# Redesigning a minibinder for CheY

The target was the chemotaxis protein CheY from Geobacteraceae.

Target sequence: MGGNFVVKRRVLIVDDTADIRLMLRYLIERENYEIVAEAADGVEAVERFFECRPDITIMDIDLPFKSGVQAAREILSRNGGARIIFCSGTAKHQELSELGSGGELPSFIRKPFLPAQLYRAMDMQC

Starting binder sequence: QEDKEFFKRFMKRIIEKARELIKNSDDDEAKRKIRKKITVLYWISEFFPDEDDDDDDFSGFSYDDISSDMSVDDFFDLFNRLFRRFRRRIERRR

Predicted structure:
Amino acid sequence: MGGNFVVKRRVLIVDDTADIRLMLRYLIERENYEIVAEAADGVEAVERFFECRPDITIMDIDLPFKSGVQAAREILSRNGGARIIFCSGTAKHQELSELGSGGELPSFIRKPFLPAQLYRAMDMQC
Amino acid sequence: QEDKEFFKRFMKRIIEKARELIKNSDDDEAKRKIRKKITVLYWISEFFPDEDDDDDDFSGFSYDDISSDMSVDDFFDLFNRLFRRFRRRIERRR
């Protein structure tokens, strides 16, 4: 049980709601992960991604200014290996499938979701 | 024990009311914000009966807090009261 000495996976969380970011931080930091940055919109998301280069990005789709899908498209065009988990209560899968040209498709979790669903999606990132 | 059953029913009712507010609203931004609050309410529902620390329980909430005439603003006020208690609990348990 060497959790304090194991390199934690680095996570960027993106959601425009502070309540959700607080809850995500609480859920994620209880496990072997580290929140390295937060962003409240799609423009910030792209900036933080390339500043901190996270292992995993938890991305809300419905963001102001630049949508989560648009932000993911920009990130993936510059880093095709980026690992993105989308969270949304209203998005259709069709928009997400447009991101997966010849590579890995981003994961998707529908809101509301249980913490176990989040952890499972995060663990699948290898 | 009956407090845990009250909490579950209360959370179910506030979520149902939130969905009703979405259905009856023409304000896309309000609907978006309410959907996000539903997600948080769902997470609170999963954590709060969970255990160990029965400080800051949901005393002071009743079904009367969820009126049939509840406005969107009334819902946000109720949500903020609820979330404040949960936030204090998770900050102490870090």
């Amino acid at each position: 049980m060497g959790g304090n000495f194991v390199v934690k996976r680095r996570v960027l969380i993106v959601d425009d709601t502070a309540d959700i970011r607080l809850m995500l931080r609480y859920l994620i930091e209880r496990e072997n992960y580290e929140i390295v940055a937060e962003a409240a919109d799609g423009v910030e998301a792209v900036e933080r991604f390339f500043e901190c280069r996270p292992d995993i990005t938890i991305m809300d789709i419905d963001l102001p200014f630049k949508s989560g899908v648009q932000a993911a498209r920009e990130i993936l065009s510059r880093n095709g290996g980026a690992r993105i988990i989308f969270c949304s209560g209203t998005a259709k899968h069709q928009e997400l499938s447009e991101l997966g040209s010849g590579g890995e498709l981003p994961s998707f979790i529908r809101k509301p979701f249980l913490p176990a669903q989040l952890y499972r999606a995060m663990d699948m990132q290898c | 024990q009956e407090d845990k059953e009250f909490f579950k029913r209360f959370m179910k009712r506030i979520i149902e009311k939130a969905r009703e507010l979405i259905k009856n609203s023409d304000d896309d931004e309000a609907k978006r914000k309410i959907r996000k609050k539903i997600t948080v309410l769902y997470w609170i529902s999963e954590f709060f009966p969970d255990e160990d620390d029965d400080d800051d329980d949901f005393s002071g909430f009743s079904y009367d807090d969820i009126s049939s005439d509840m406005s969107v603003d009334d819902f946000f006020d109720l949500f903020n009261r609820l979330f404040r208690r949960f936030r204090r609990r998770i900050e102490r348990r870090r």

Every structure and outcome here was predicted by computation, and none was measured in an experiment.

## Trial 1: arginine 35 to lysine, glutamate 46 to asparagine, phenylalanine 79 to leucine

With these three substitutions, the binder ranked lower than the starting design, which remained the current lead. On the binder's second helix, position 35 lost a marginal contact with CheY's Thr90, while Asn46 settled against CheY's Leu114. On the third helix, Leu79 lost the contact phenylalanine had made with the target's Asp19, and nearby Phe83 let go of the target's Leu22 and Met23. That thinner packing may have outweighed the gain.

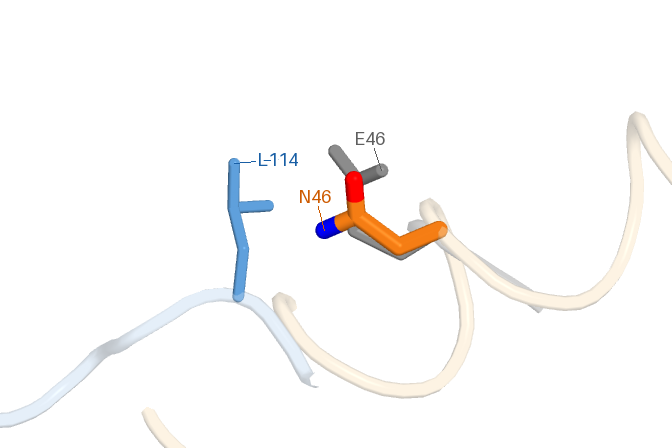
Glutamate 46 to asparagine beside CheY's Leu114, with the old side chain in gray, the new one in orange and the target in blue. The close-ups each come from a single predicted structure, whose polar contacts are dashed; the description keeps to bonds found in a majority of the models.

## Trial 2: arginine 35 to glutamate, tryptophan 43 to glycine, glutamate 91 to arginine

This combination was predicted to improve binding and became the current lead. Trp43, on the second helix, had packed against CheY's Ile20, Met23, Leu24, Leu27 and Phe113 and hydrogen-bonded to the Phe113 backbone. Glycine only grazed the target.

However, binder Glu35 now met CheY's Gly89 and Pro112, while binder Ile38 and Thr39 reached its Pro112 and Phe113, respectively. Position 91 made no steady contact in either form. Removing the bulky ring may have let the helix sit better against the target's loop, though no single substitution could be credited.

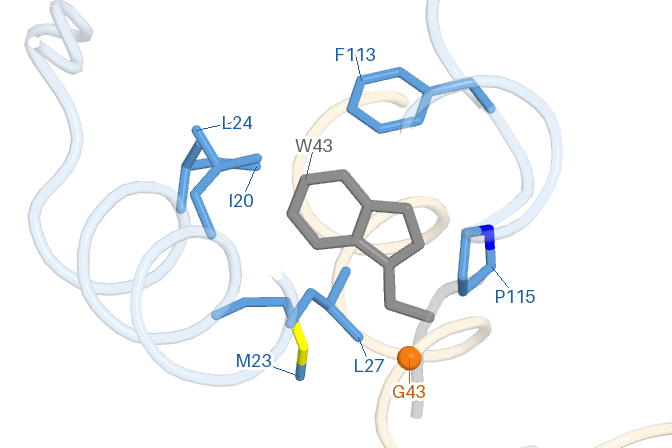
Tryptophan 43 to glycine among CheY's Ile20, Met23, Leu24, Leu27, Phe113 and Pro115.

## Trial 3: threonine 39 to leucine

Predicted binding was weaker with leucine at this second-helix position, so threonine stayed. Both side chains lay against CheY's Ile20 and Phe113, leaving the drop unexplained by the contacts.

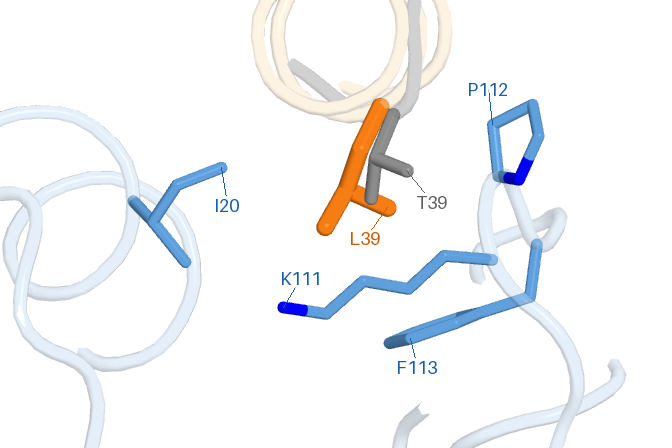
Threonine 39 to leucine near CheY's Ile20, Lys111, Pro112 and Phe113.

## Trial 4: isoleucine 38 to leucine, isoleucine 44 to valine, isoleucine 90 to leucine

Together, these substitutions were predicted to be neutral and were not kept. Each remained hydrophobic and held its CheY partners: Pro112 for position 38, a faint touch of Met23 for 44, and Leu22 and Tyr26 for 90. Binder Lys36 lost salt bridges to the target's Asp15 and Asp60 but also escaped its like-charged Lys111, effects that may have offset each other.

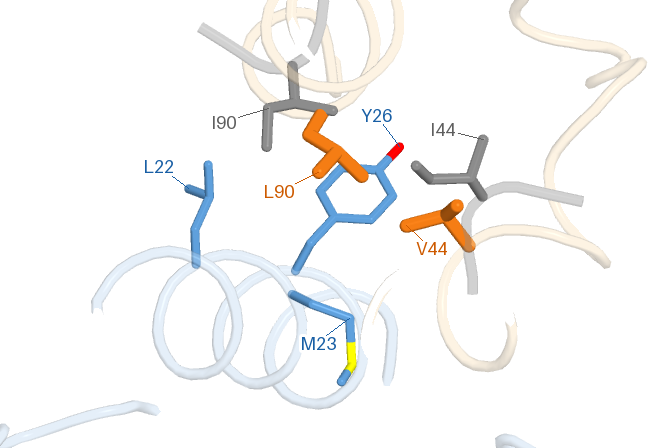
Isoleucine 90 to leucine and isoleucine 44 to valine, with CheY's Leu22, Met23 and Tyr26.

## Trial 5: arginine 32 to tyrosine

The tyrosine variant ranked about level with the current lead and was set aside. Arg32, on the second helix, had formed a salt bridge with CheY's Asp16, whereas tyrosine only brushed CheY's Asp60 and Asp62. That bridge apparently contributed little.

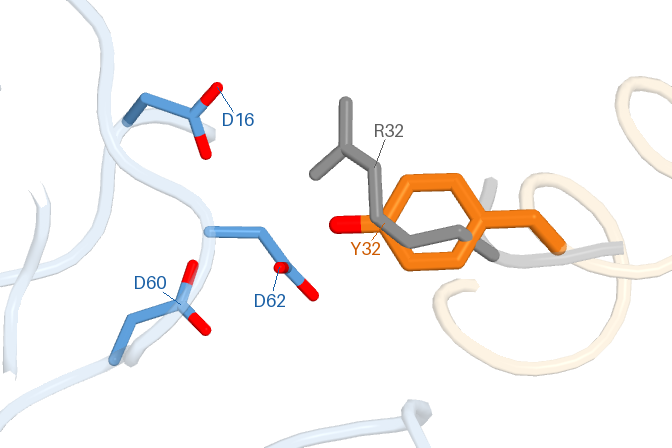
Arginine 32 to tyrosine near CheY's Asp16, Asp60 and Asp62.

## Trial 6: glutamate 35 to aspartate, glycine 43 to lysine

This pair underperformed severely in silico and was discarded. The binder could not be placed on the target with confidence, so there were no new contacts to compare. Pushing a charged lysine toward the hydrophobic surface around CheY's Met23 and Pro115 was a plausible cause, although shortening binder residue 35 may also have mattered.

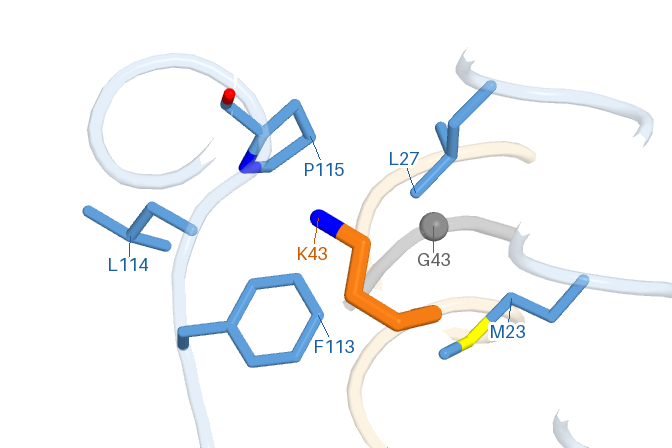
Glycine 43 to lysine, with CheY's Met23, Leu27, Phe113, Leu114 and Pro115.

## Trial 7: phenylalanine 83 to methionine

Methionine at this third-helix position outperformed the current lead in silico and was carried forward. Phenylalanine had touched CheY's Asp19 and Leu22, and methionine kept only Asp19.

The gains lay elsewhere: binder Arg87 formed a salt bridge with CheY's Asp19, while binder Phe86 and Phe48 reached its Leu22 and Tyr26, respectively. Binder Lys36 lost its bridges to the target's Asp15 and Asp60, along with its proximity to Lys111. A slimmer, more flexible side chain may have let the surrounding residues fit better.

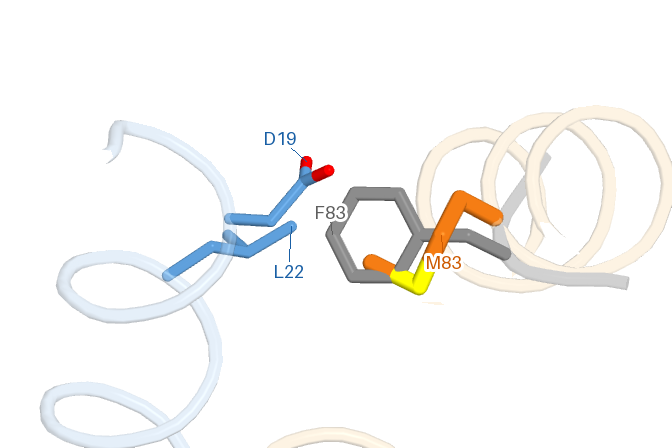
Phenylalanine 83 to methionine beside CheY's Asp19 and Leu22.

## Trial 8: threonine 39 to methionine, isoleucine 44 to methionine, arginine 87 to histidine

Predicted binding was far weaker with this set, and the current lead stood. Met39 added CheY's Lys111 to threonine's contacts, and Met44 hardly touched the target. His87 stayed against CheY's Leu22 but lost the salt bridge to Asp19. The binder's Phe47, Phe48 and Phe86 also lost packing, perhaps because a longer side chain had disturbed the fit.

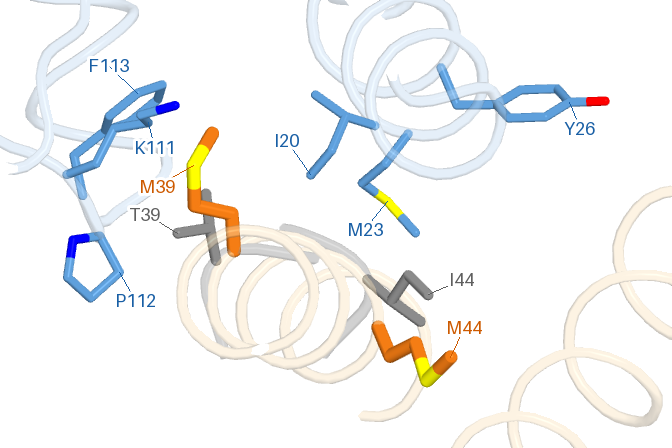
Threonine 39 to methionine and isoleucine 44 to methionine, with CheY's Ile20, Met23, Tyr26 and Lys111 through Phe113.

## Trial 9: glutamate 35 to lysine, isoleucine 44 to methionine, arginine 87 to histidine

The ranking hardly moved, and none of the three was adopted. Lys35 lost contact with CheY's Pro112 and His87 again lacked the bridge to its Asp19, but Met44 now rested on the target's Met23 and Tyr26. Because two substitutions were shared with the previous trial, methionine at 39 became the likeliest cause of that earlier drop, though it was never tested alone.

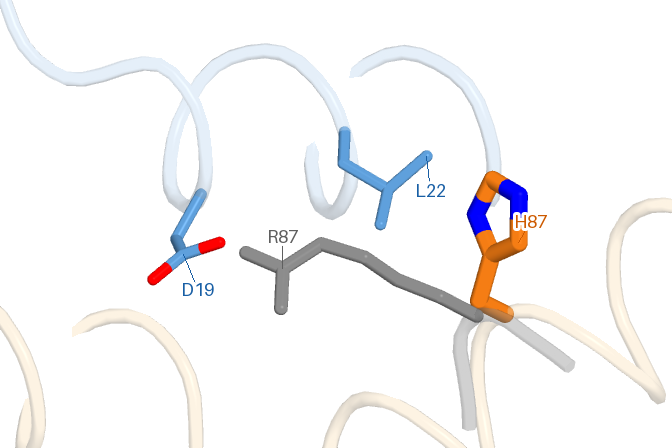
Arginine 87 to histidine beside CheY's Asp19 and Leu22.

## Trial 10: isoleucine 44 to arginine

Arginine here was predicted to be strongly deleterious, so isoleucine stayed. On the second helix, Ile44 had lightly touched CheY's Met23 and Tyr26. Arginine found no steady partner, and binder Phe47 and Phe48 lost the target's Tyr119 and Tyr26, respectively. Since valine and methionine had appeared here in variants predicted to be neutral, a long, charged side chain probably suited these nonpolar surroundings poorly.

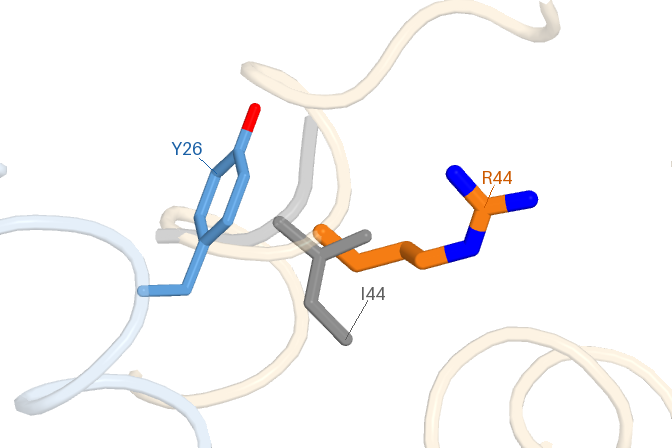
Isoleucine 44 to arginine near CheY's Tyr26.

## Trial 11: phenylalanine 47 to leucine, arginine 87 to asparagine

The double substitution ranked far lower and was dropped. Leu47, on the second helix, retained CheY's Tyr26, Leu27 and Arg30 but no longer reached Tyr119. The short, uncharged Asn87 lost the salt bridge to CheY's Asp19 and only skimmed its Leu22. Binder Phe48, Met83 and Phe86 lost contacts too, suggesting a broad loosening to which either substitution could have contributed.

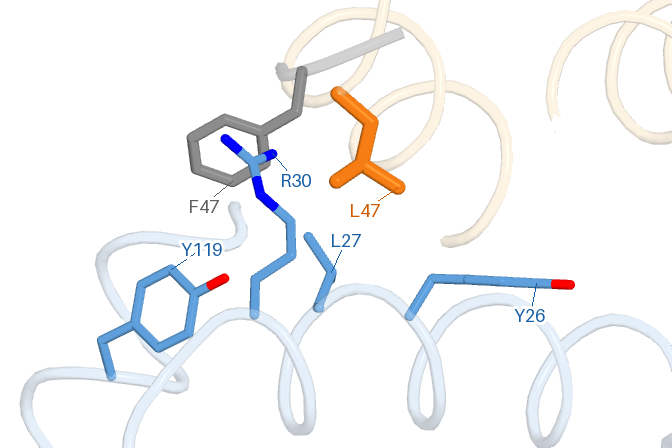
Phenylalanine 47 to leucine among CheY's Tyr26, Leu27, Arg30 and Tyr119.

## Trial 12: isoleucine 38 to glutamate, glycine 43 to phenylalanine, arginine 94 to aspartate

These changes were predicted to impair binding sharply and were not retained. Glu38 gave up isoleucine's hydrophobic contact with CheY's Pro112. Phe43 gained packing against the target's Met23, Tyr26 and Leu27, yet binder Thr39 and Glu46 lost its Phe113 and Pro115, respectively. At the binder's tail, Asp94 removed a positive charge near CheY's Arg25. The new ring, the charge at 38 or both may have eased the helix off the target's loop.

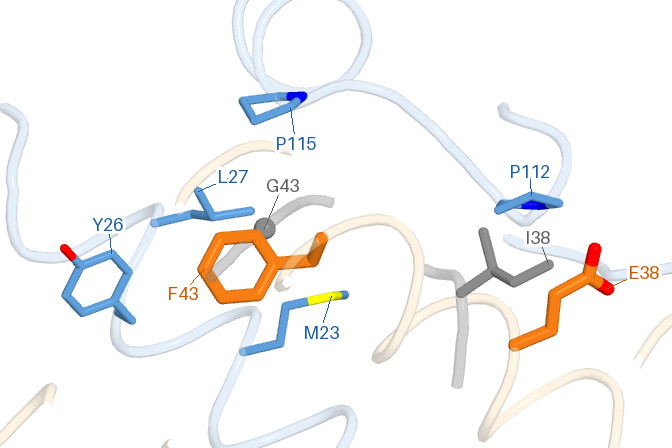
Glycine 43 to phenylalanine and isoleucine 38 to glutamate, with CheY's Met23, Tyr26, Leu27, Pro112 and Pro115.

## Trial 13: arginine 32 to lysine

Lysine left predicted binding essentially unchanged, and arginine was kept. In the current lead, Arg32 only grazed CheY's Asp62 and Thr90, and lysine made no lasting contact. As with tyrosine earlier, the position seemed peripheral.

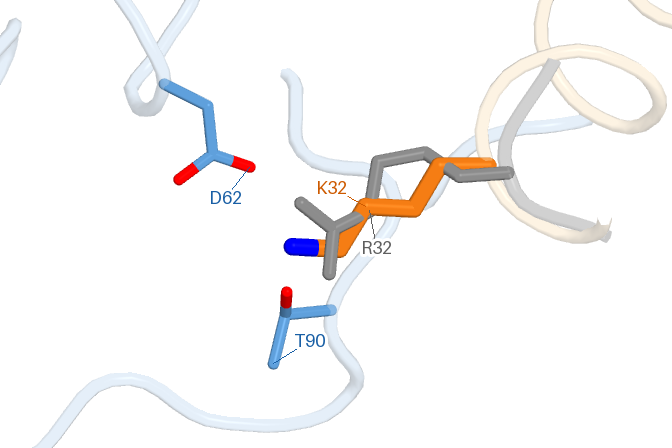
Arginine 32 to lysine near CheY's Asp62 and Thr90.

## Trial 14: tyrosine 42 to phenylalanine

Removing the hydroxyl from this second-helix residue was predicted to be neutral, so tyrosine remained. Phenylalanine preserved the packing against CheY's Pro112 and Leu114 and added Phe113, which binder Thr39 lost. The ring appeared to matter more than its hydroxyl.

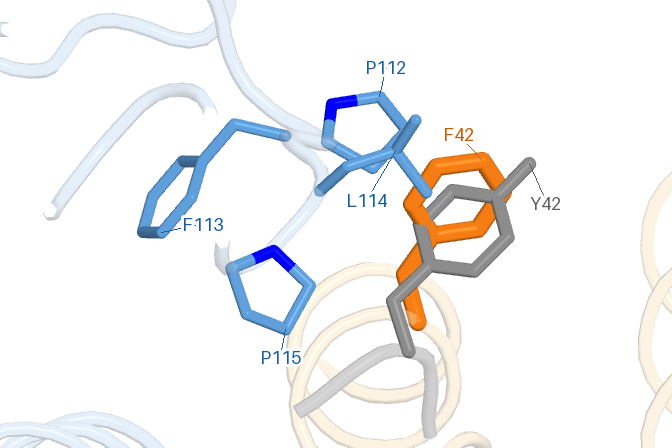
Tyrosine 42 to phenylalanine beside CheY's Pro112, Phe113, Leu114 and Pro115.

## Trial 15: phenylalanine 6 to lysine, threonine 39 to isoleucine

Predicted binding was stronger, and both substitutions entered the current lead. Ile39 kept threonine's contacts with CheY's Ile20, Pro112 and Phe113 and added Lys111. Binder Lys36 regained salt bridges to the target's Asp15 and Asp60, despite again approaching its Lys111.

Position 6, on the first helix, had no steady target contact before or after, making position 39 the likelier, though unproven, contributor. Isoleucine branches next to the backbone, as threonine does, and that shape may have fitted where leucine and methionine did not.

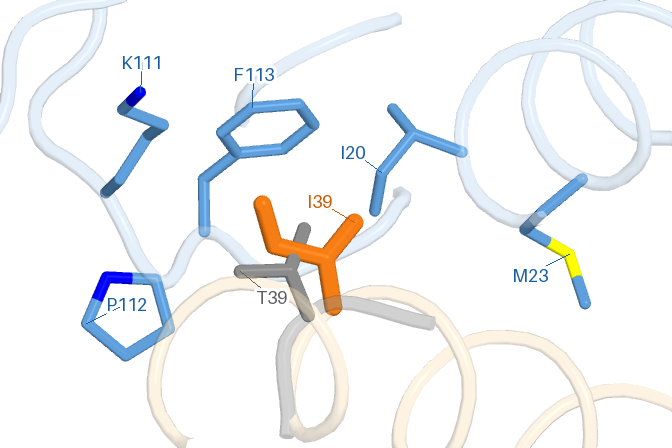
Threonine 39 to isoleucine among CheY's Ile20, Met23, Lys111, Pro112 and Phe113.

## Trial 16: valine 40 to leucine, aspartate 50 to asparagine, isoleucine 90 to leucine

This variant underperformed in silico and was left behind. Leu40, on the second helix, touched the same CheY residues as valine: Asp19, Ile20 and Met23. Binder loop residue 50 had no steady contact either way. Leu90 added the target's Met23, while binder Phe86 lost the target's Leu22. The contacts offered little explanation, although crowding by the larger Leu40 was possible.

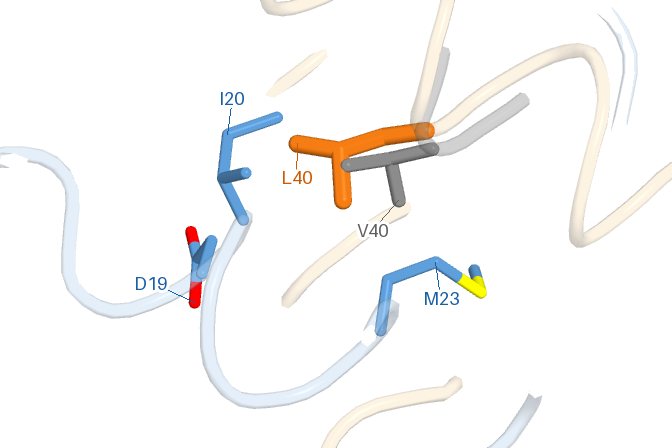
Valine 40 to leucine beside CheY's Asp19, Ile20 and Met23.

## Trial 17: tyrosine 42 to arginine, aspartate 52 to glutamate

The pair ranked far below the current lead and was rejected. Tyr42 had covered CheY's Pro112, Phe113 and Leu114, whereas arginine held only Pro112. Binder Lys36 also lost its bridges to the target's Asp15 and Asp60. Binder loop residue 52 made no steady contact in either form, so the loss of a flat ring against a nonpolar surface was the more plausible cause.

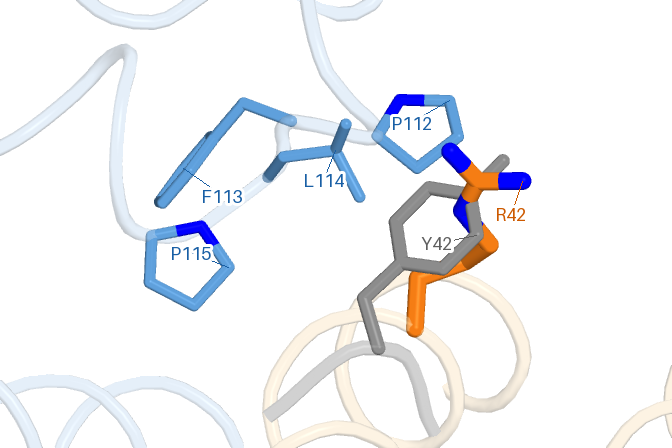
Tyrosine 42 to arginine near CheY's Pro112, Phe113, Leu114 and Pro115.

## Trial 18: isoleucine 90 to leucine

On its own, this third-helix substitution made no appreciable difference to predicted binding and was not adopted. Both side chains rested on CheY's Leu22 and Tyr26. That suggested the decline in trial 16 had involved its other substitutions, most likely the one at position 40.

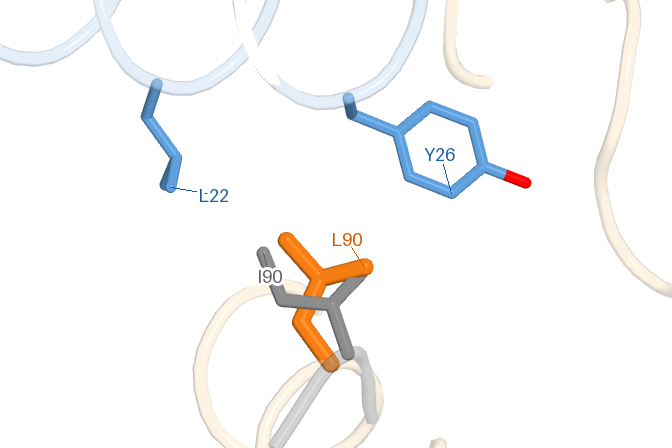
Isoleucine 90 to leucine beside CheY's Leu22 and Tyr26.

## The final design and what the predictions favored

The best design came from trial 15. It ranked far higher than the start and had a confidently predicted interface. It carried phenylalanine 6 to lysine, arginine 35 to glutamate, threonine 39 to isoleucine, tryptophan 43 to glycine, phenylalanine 83 to methionine and glutamate 91 to arginine.

Final binder sequence: QEDKEKFKRFMKRIIEKARELIKNSDDDEAKRKIEKKIIVLYGISEFFPDEDDDDDDFSGFSYDDISSDMSVDDFFDLFNRLMRRFRRRIRRRR

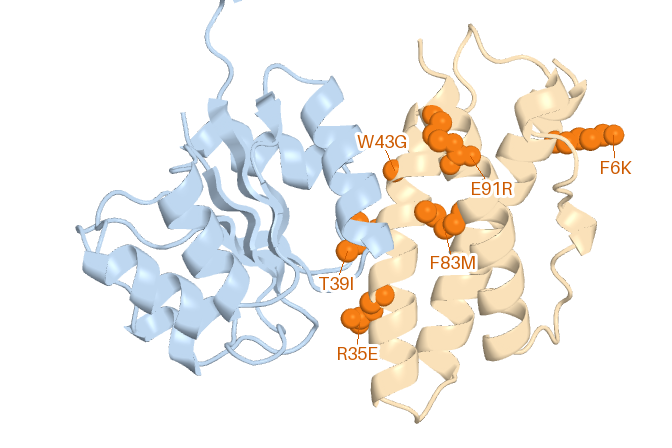
The final complex, with CheY in pale blue, the binder in pale orange and side chains that differ from the start as orange spheres.

The predictions favored a second helix fitted closely between CheY's Asp19 to Arg30 helix and its Lys111 to Pro115 stretch. That meant hydrophobic Ile38, compact branched Ile39 and Val40, an aromatic ring at 42, glycine at 43, a nonpolar residue at 44 and the broad packing of Phe47. On the third helix, they favored flexible Met83, with Phe86 and isoleucine or leucine at 90 covering the target's Leu22 and Tyr26.

Positive charges complemented this packing. Binder Lys36 paired with CheY's Asp15, Asp16 and Asp60, and binder Arg87 with its Asp19, although some variants lost bridges from either residue without a predicted penalty.

The clearest things to avoid were leucine at 39 and arginine at 44, each tested alone. Combined substitutions also argued against methionine at 39, leucine at 40 or 47, charge at 38 or 42, asparagine at 87, and a bulky or charged side chain at 43.